Student: The target is the omega subunit of DNA-directed RNA polymerase from Desulforapulum autotrophicum: MARVTIEDCLKNVPSRFALVHMAALRVRQLREGADLLIKPSKNEDAVIALREIAANRIVLKNKSDKKG

The starting binder is a nanobody, numbered sequentially along its chain: EVQLVESGGGLVQPGGSLRLSCAASGRPLSDYDMAWFRQAPGQEREFVAGIYSDDDGTLYADSVRGRFTNSRDNSKNTLYLQMNSLRAEDTAVYYCAARPPVPYLFVLNVRGYQYWGQGTLVTVSS

Computed backbone of the complex, before any changes:
Amino acid sequence: MARVTIEDCLKNVPSRFALVHMAALRVRQLREGADLLIKPSKNEDAVIALREIAANRIVLKNKSDKKG
Amino acid sequence: EVQLVESGGGLVQPGGSLRLSCAASGRPLSDYDMAWFRQAPGQEREFVAGIYSDDDGTLYADSVRGRFTNSRDNSKNTLYLQMNSLRAEDTAVYYCAARPPVPYLFVLNVRGYQYWGQGTLVTVSS
Repeated sequence: MARVTIEDCLKNVPSRFALVHMAALRVRQLREGADLLIKPSKNEDAVIALREIAANRIVLKNKSDKKG
Repeated sequence: EVQLVESGGGLVQPGGSLRLSCAASGRPLSDYDMAWFRQAPGQEREFVAGIYSDDDGTLYADSVRGRFTNSRDNSKNTLYLQMNSLRAEDTAVYYCAARPPVPYLFVLNVRGYQYWGQGTLVTVSS
């Protein structure tokens, strides 16, 4: 597959809002030199982040909501 | 550098239980996100269970949820995997792994882990 879709990513994250948040965090880490969780490629950091999420290589930590 | 040594593997019948241990030395386990991975013959190493460095939050692969429990004893610098209701498909070499934590995100893939134990074999057979 030459492209990752939002639908592919949503298999592994709870919502589109969570996806956007997770991708932004991961792009920042990649820009700061974090190791890739997929095979190296020439893609932009945003595409790499989305591919990592779609491949289920990284997830959000589930912190309990104590205020609820 | 942290050094990891797994133990507790063995032969067990289906429906049985085992507890795996991962003893750490060199650095406290609380400095790391920790995970268990397993590798069956002919298969890629797969994520089984994780535990967060900072609050003992845990997560599990769907195939083991409800059967396996990941926990940490910081006084013994040891990570445990309690495996109940074992099935033949749980047969694998089990590895513990560690990585520096990242804010908000937990890594599920082998590529992201820097420190590994030698593995301990679990065989589930009649």

How does it sit?

Tutor: Every structure and outcome here is computed, with no assay behind it. The binder's CDR3 runs alongside a target strand, with Y104, F106 and L108 making backbone hydrogen bonds to target K61, V59 and R57 respectively. Binder L105 rests against a helix, while D33 in CDR1 and Y52 in CDR2 meet target K61. Each round is compared with the incumbent, the best design so far.

Student: Round one tries D54W and Y104M. D54 forms a salt bridge with target K63, and Y104 touches target L25. Tighter or looser?

Tutor: Neither; predicted affinity is about level, so the incumbent stays. W54 has no lasting contact, while M104 keeps the backbone bond and touches target H21 and L25. Neither the bridge nor the tyrosine ring seems essential.

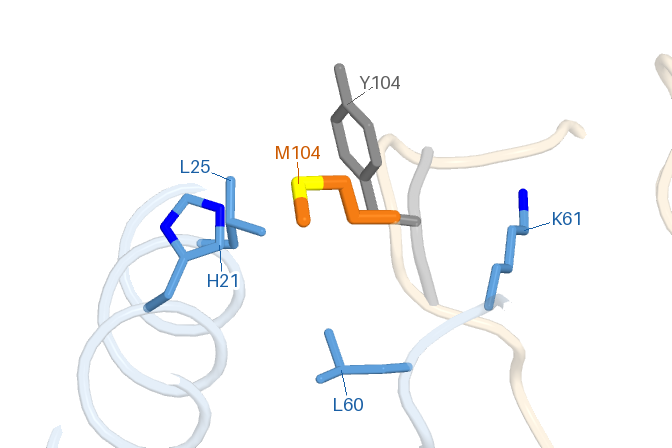
Y104M beside target H21, L25 and K61, with the old side chain gray, the new orange and target residues blue. Dashes in these pictures mark polar contacts in a single prediction; a bond that most other predictions lack is treated as absent in the text.

Student: Is D54Q alone, at that same salt bridge, a good idea or a bad one?

Tutor: Neither, really. Modelled binding holds steady, and D54 stays. Glutamine loses the bridge, again suggesting it adds little, as is common for solvent-exposed charge pairs.

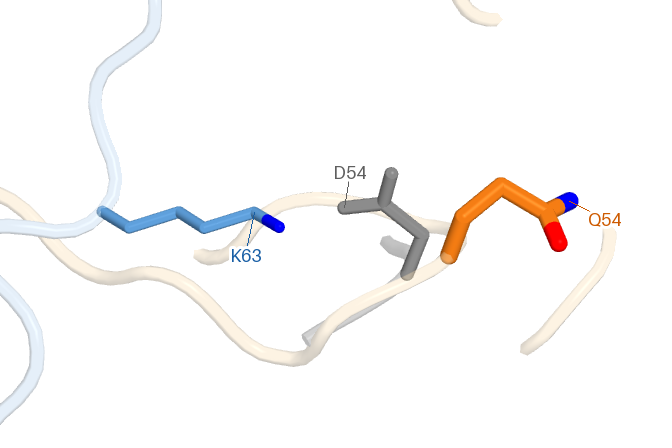
D54Q beside target K63.

Student: Y104P and F106L change residues bonded to the backbone of target K61 and V59. Does the binder keep, gain or lose binding?

Tutor: It is expected to lose a great deal, and no reliable pose emerges. Proline lacks an amide hydrogen and may disrupt the strand pairing, though F106L could also contribute.

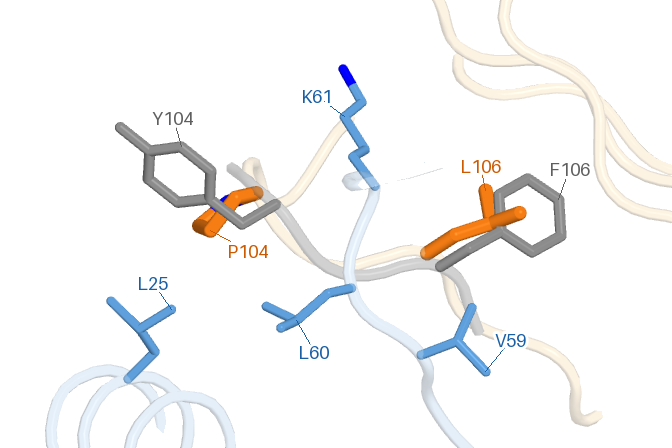
Y104P and F106L beside target L25, V59 and K61.

Student: Next are Y52A and L108N. Y52 contacts target K61 and N62; L108 lies against target N56, R57 and V59. Does it attach better?

Tutor: No, it is predicted to attach less well. Its placement is uncertain, but both substitutions remove nonpolar surface, so either could weaken packing.

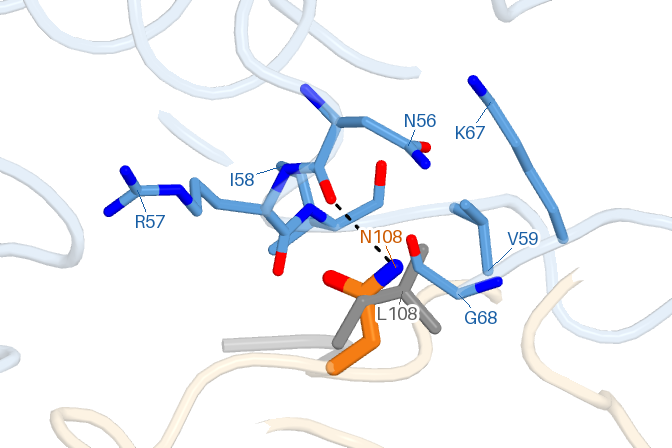
L108N beside target N56, R57 and V59.

Student: F106 bonds to target V59 and leans on K61. Is F106P tighter or looser?

Tutor: Far looser in the prediction, with no dependable pose. Proline probably breaks the backbone pairing at its centre, and the aromatic ring goes too.

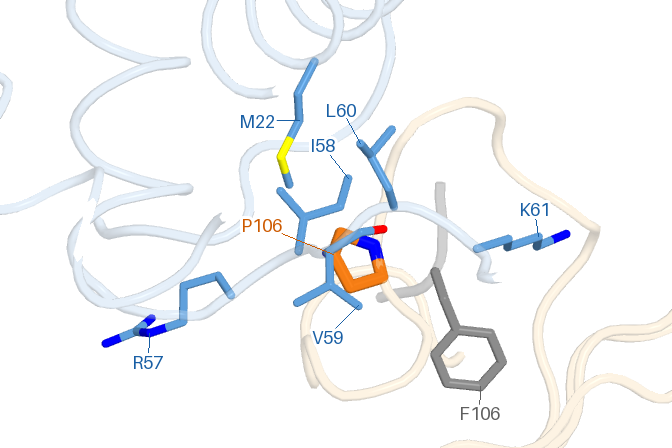
F106P, overlaid on the earlier pose, beside target V59 and K61.

Student: What about Y104G with V107I, where the old side chains touch target L25 and L37 respectively? Good idea?

Tutor: Good idea: predicted affinity rises, making this the incumbent. G104 gives up target L25 but keeps its backbone bond to K61, and I107 still touches target L37. Glycine may ease the loop's geometry, or isoleucine may fit more snugly; their effects cannot be separated.

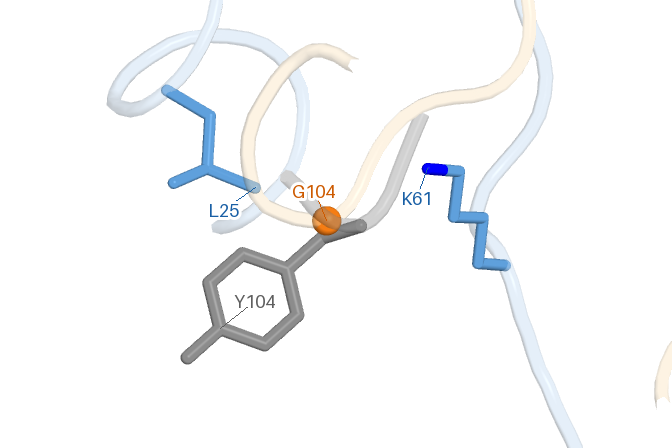
Y104G beside target L25 and K61.

Student: Now L105I and N109L. L105 nestles among target M22, L25, R26 and L60, and N109 touches target R57. Is binding kept, gained or lost?

Tutor: A large loss is predicted, without a trustworthy pose. Isoleucine branches closer to the backbone and may fit leucine's site poorly, but N109L could share the blame.

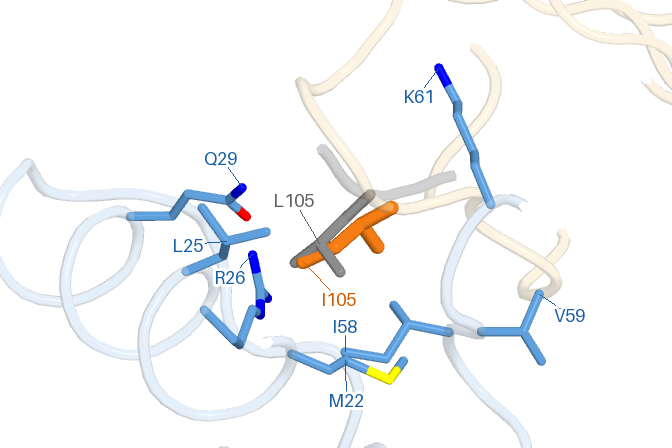
L105I beside target M22, L25 and R26.

Student: Y52L and N109F alter the contacts with target K61 and N62, and with R57. Does it attach better?

Tutor: No, about as before in the model, so neither is kept. L52 retains target K61 but loses the hydrogen bond to N62. F109 adds target L37, while binder R111 loses target L37 and I38. Gains and losses may cancel.

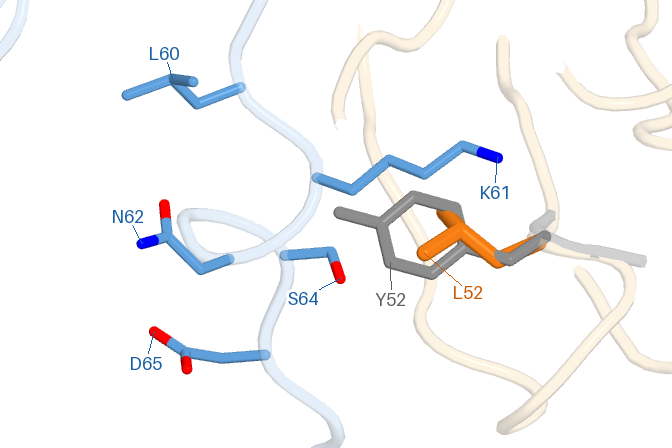
Y52L beside target K61 and N62.

Student: Then D55S and G57N, in CDR2. Binder D55 has no lasting contact, and G57 only grazes target K66. Tighter or looser?

Tutor: Tighter, by prediction, and both are carried forward. S55 remains free, binder N57 brushes target N62 and K63, and binder L108 gains target I58. The local contacts hardly explain the gain, which may be indirect.

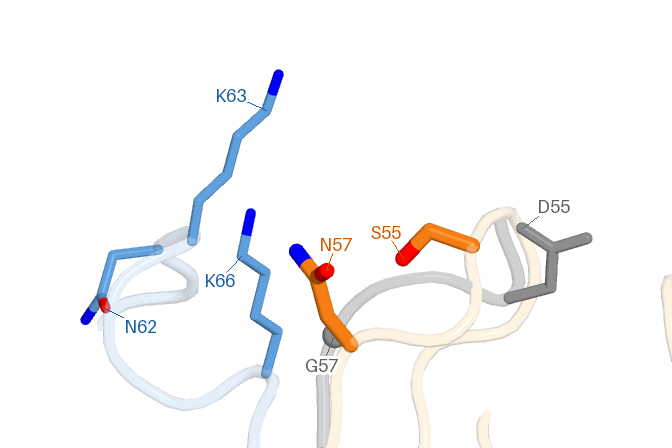
G57N and D55S beside target N62, K63 and K66.

Student: V102 touches target Q29 and bonds through its backbone to K61; L108 covers target N56 through V59. Is V102H with L108E a good idea?

Tutor: Bad idea; computed binding drops sharply and the pose is unresolved. Glutamate may be costly against nonpolar target I58 and V59, and histidine may crowd its site.

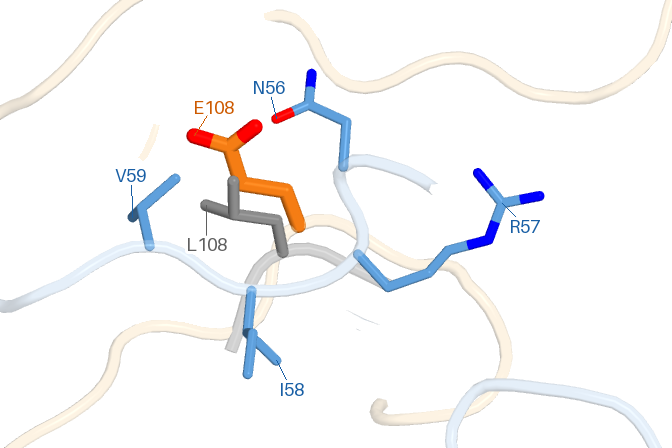
L108E beside target N56, R57, I58 and V59.

Student: And V102N alone, at that same contact with target Q29: keep, gain or lose?

Tutor: It is expected to gain binding, and becomes the incumbent. N102 hydrogen-bonds to target Q29 and keeps its backbone bond to K61. A small amide probably suits this polar neighbour better than valine does.

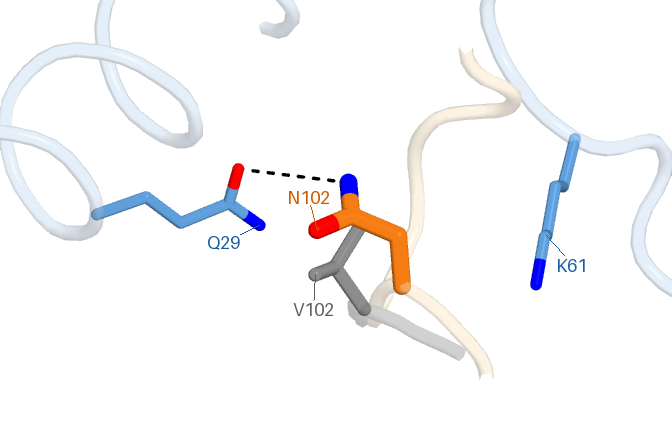
V102N beside target Q29 and K61.

Student: N109 still rests on target R57. Does N109F by itself attach better?

Tutor: No, less well, the prediction says. F109 again adds target L37 as binder R111 loses target L37 and I38, so the ring may displace a useful neighbour. Why it came out level earlier is unclear; that variant included Y52L and had a different background.

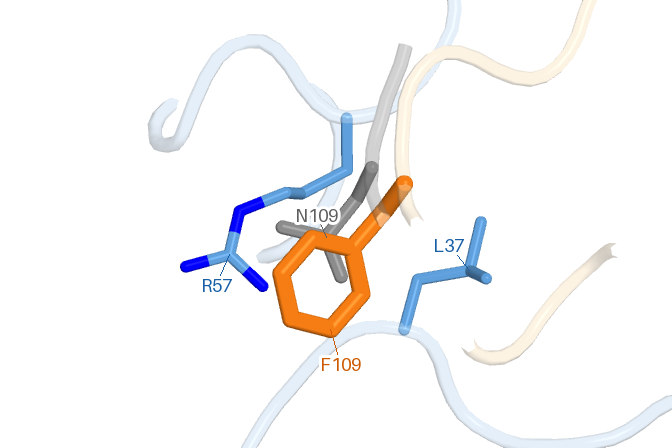
N109F beside target L37 and R57.

Student: P103Q and G104I replace residues whose backbones bond to target Q29 and K61. Tighter or looser?

Tutor: Much looser, as modelled, with no convincing placement. The proline and glycine may shape a turn that one or both replacements disturb. Position 104 has accommodated tyrosine and methionine, so size alone is an unlikely explanation.

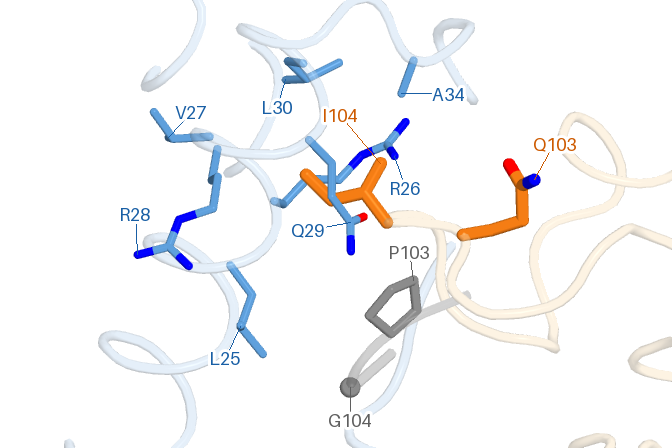
G104I and P103Q, overlaid on the earlier pose, beside target L25 and Q29.

Student: How about L59E with F106M? Binder L59 skims target V59, while F106 contacts target V59 and K61. Good or bad?

Tutor: Bad; predicted binding falls steeply, leaving no reliable pose. Methionine can still make backbone bonds, so the ring may matter, although the new charge could also be responsible.

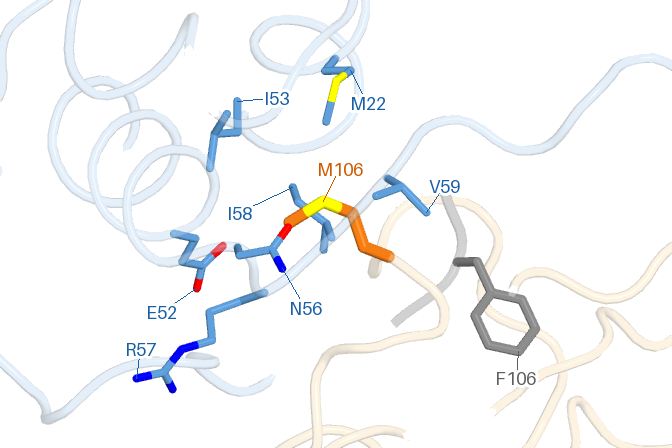
F106M, overlaid on the earlier pose, beside target I58 and V59.

Student: Next come L105D, in the site around target M22 and L25, and R111N, whose arginine lies on target L37 and I38. Keep, gain or lose?

Tutor: Expect a heavy loss of binding. The new contacts are uncertain, but burying aspartate is probably costly, and asparagine lacks arginine's reach.

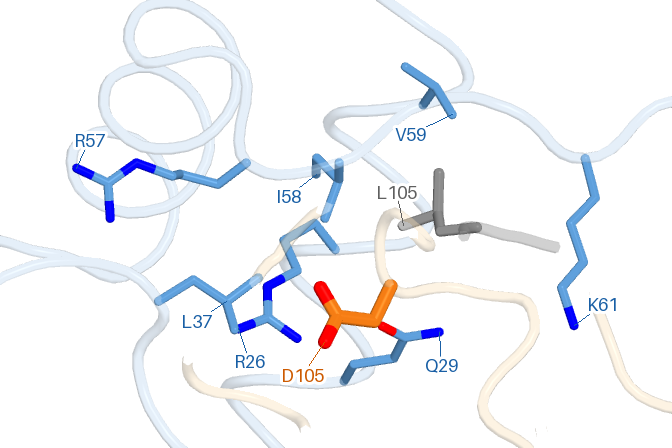
L105D, overlaid on the earlier pose, beside target R26, Q29 and I58.

Student: L108 spans target N56 through V59 and pairs with R57's backbone. Does L108P attach better?

Tutor: No, it is predicted to attach far less well. P108 still touches target I58 and V59 but loses N56 and R57, including the backbone bond. Proline probably frays this end of the pairing.

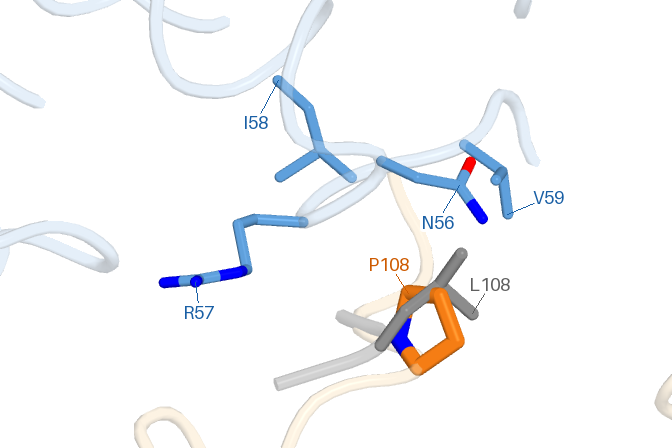
L108P beside target N56, R57, I58 and V59.

Student: F106I and L108N change the partners of target V59 and R57. Tighter or looser?

Tutor: Far looser by computation, with no settled pose. Both can still form backbone bonds, which suggests that side-chain shape or hydrophobicity matters at one or both positions.

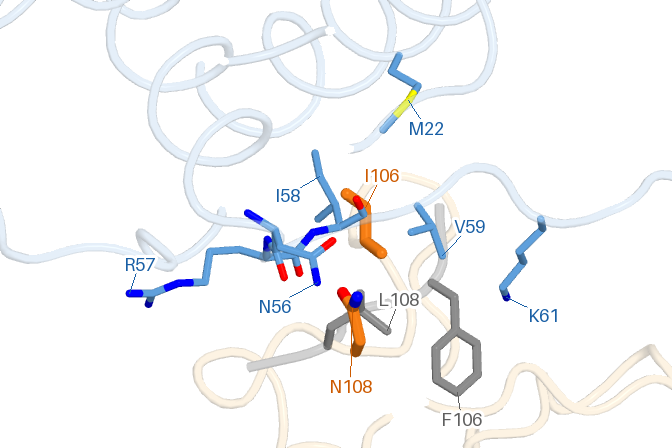
F106I and L108N, overlaid on the earlier pose, beside target R57, V59 and K61.

Student: Is L105Y with N109Q a good idea? The leucine contacts target M22, L25, R26 and L60, the asparagine target R57.

Tutor: Bad idea; modelled binding drops greatly. Y105 hydrogen-bonds to target R26 and Q29 but leaves M22 and L60. Q109 bonds to target R57, while binder P103 loses its bond to target Q29. The new polar contacts apparently cannot repay the disturbed fit.

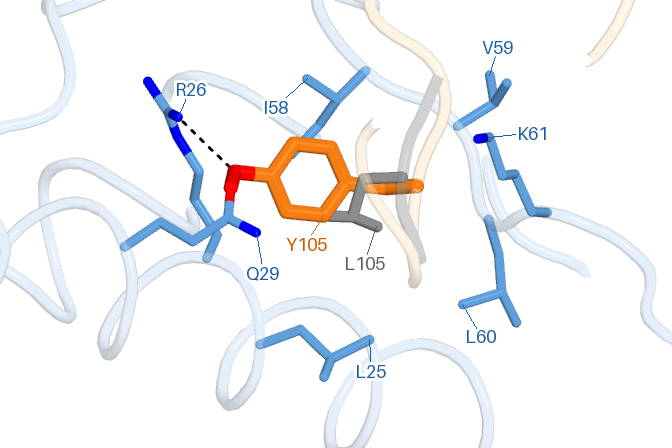
L105Y beside target L25, R26, Q29 and L60.

Student: Consider D33E and N57S. D33 forms a salt bridge with target K61, and binder N57 now brushes target N62 and S64. Keep, gain or lose?

Tutor: It is expected to keep its binding, and the incumbent stands. E33 preserves the bridge, and S57 gives up only marginal contacts, which probably explains the similarity.

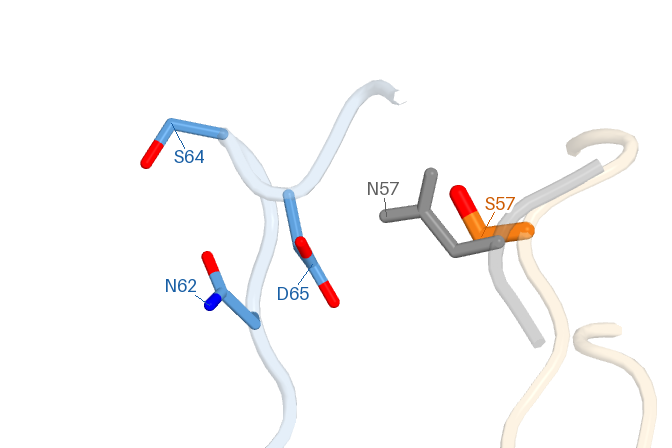
N57S beside target N62, S64 and D65.

Student: Which design is best overall?

Tutor: The one carrying D55S, G57N, V102N, Y104G and V107I, with a confidently modelled interface and far better predicted binding than the start: EVQLVESGGGLVQPGGSLRLSCAASGRPLSDYDMAWFRQAPGQEREFVAGIYSDSDNTLYADSVRGRFTNSRDNSKNTLYLQMNSLRAEDTAVYYCAARPPNPGLFILNVRGYQYWGQGTLVTVSS

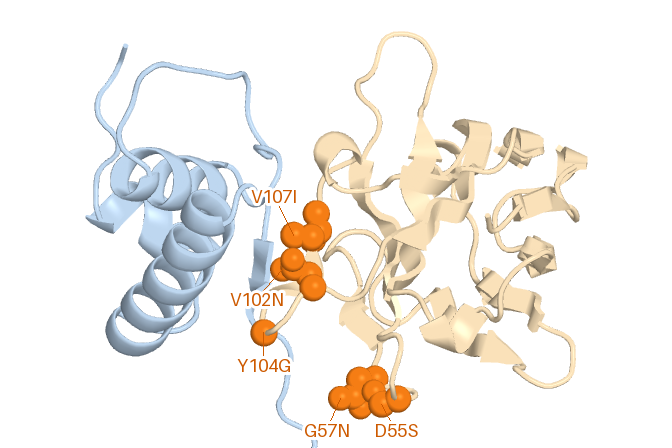
The final complex, with the target pale blue, the binder pale orange and the changed side chains as orange spheres.

Student: What does this target want from a binder?

Tutor: The predictions favor a CDR3 whose positions 104, 106 and 108 pair with the backbone of target K61, V59 and R57. They favor leucine at 105 against the helix, phenylalanine at 106 and leucine at 108, though much of that evidence comes from paired substitutions. A small amide at 102 suits target Q29. Glycine at 104 with isoleucine at 107 is favored as a pair, as are binder S55 and N57. The best design also retains an acid at 33 and tyrosine at 52 beside target K61, and R111 over target L37 and I38.

They argue against proline in the paired stretch, acids at 105 or 108, phenylalanine alone at 109, and trading a snug nonpolar fit for extra hydrogen bonds.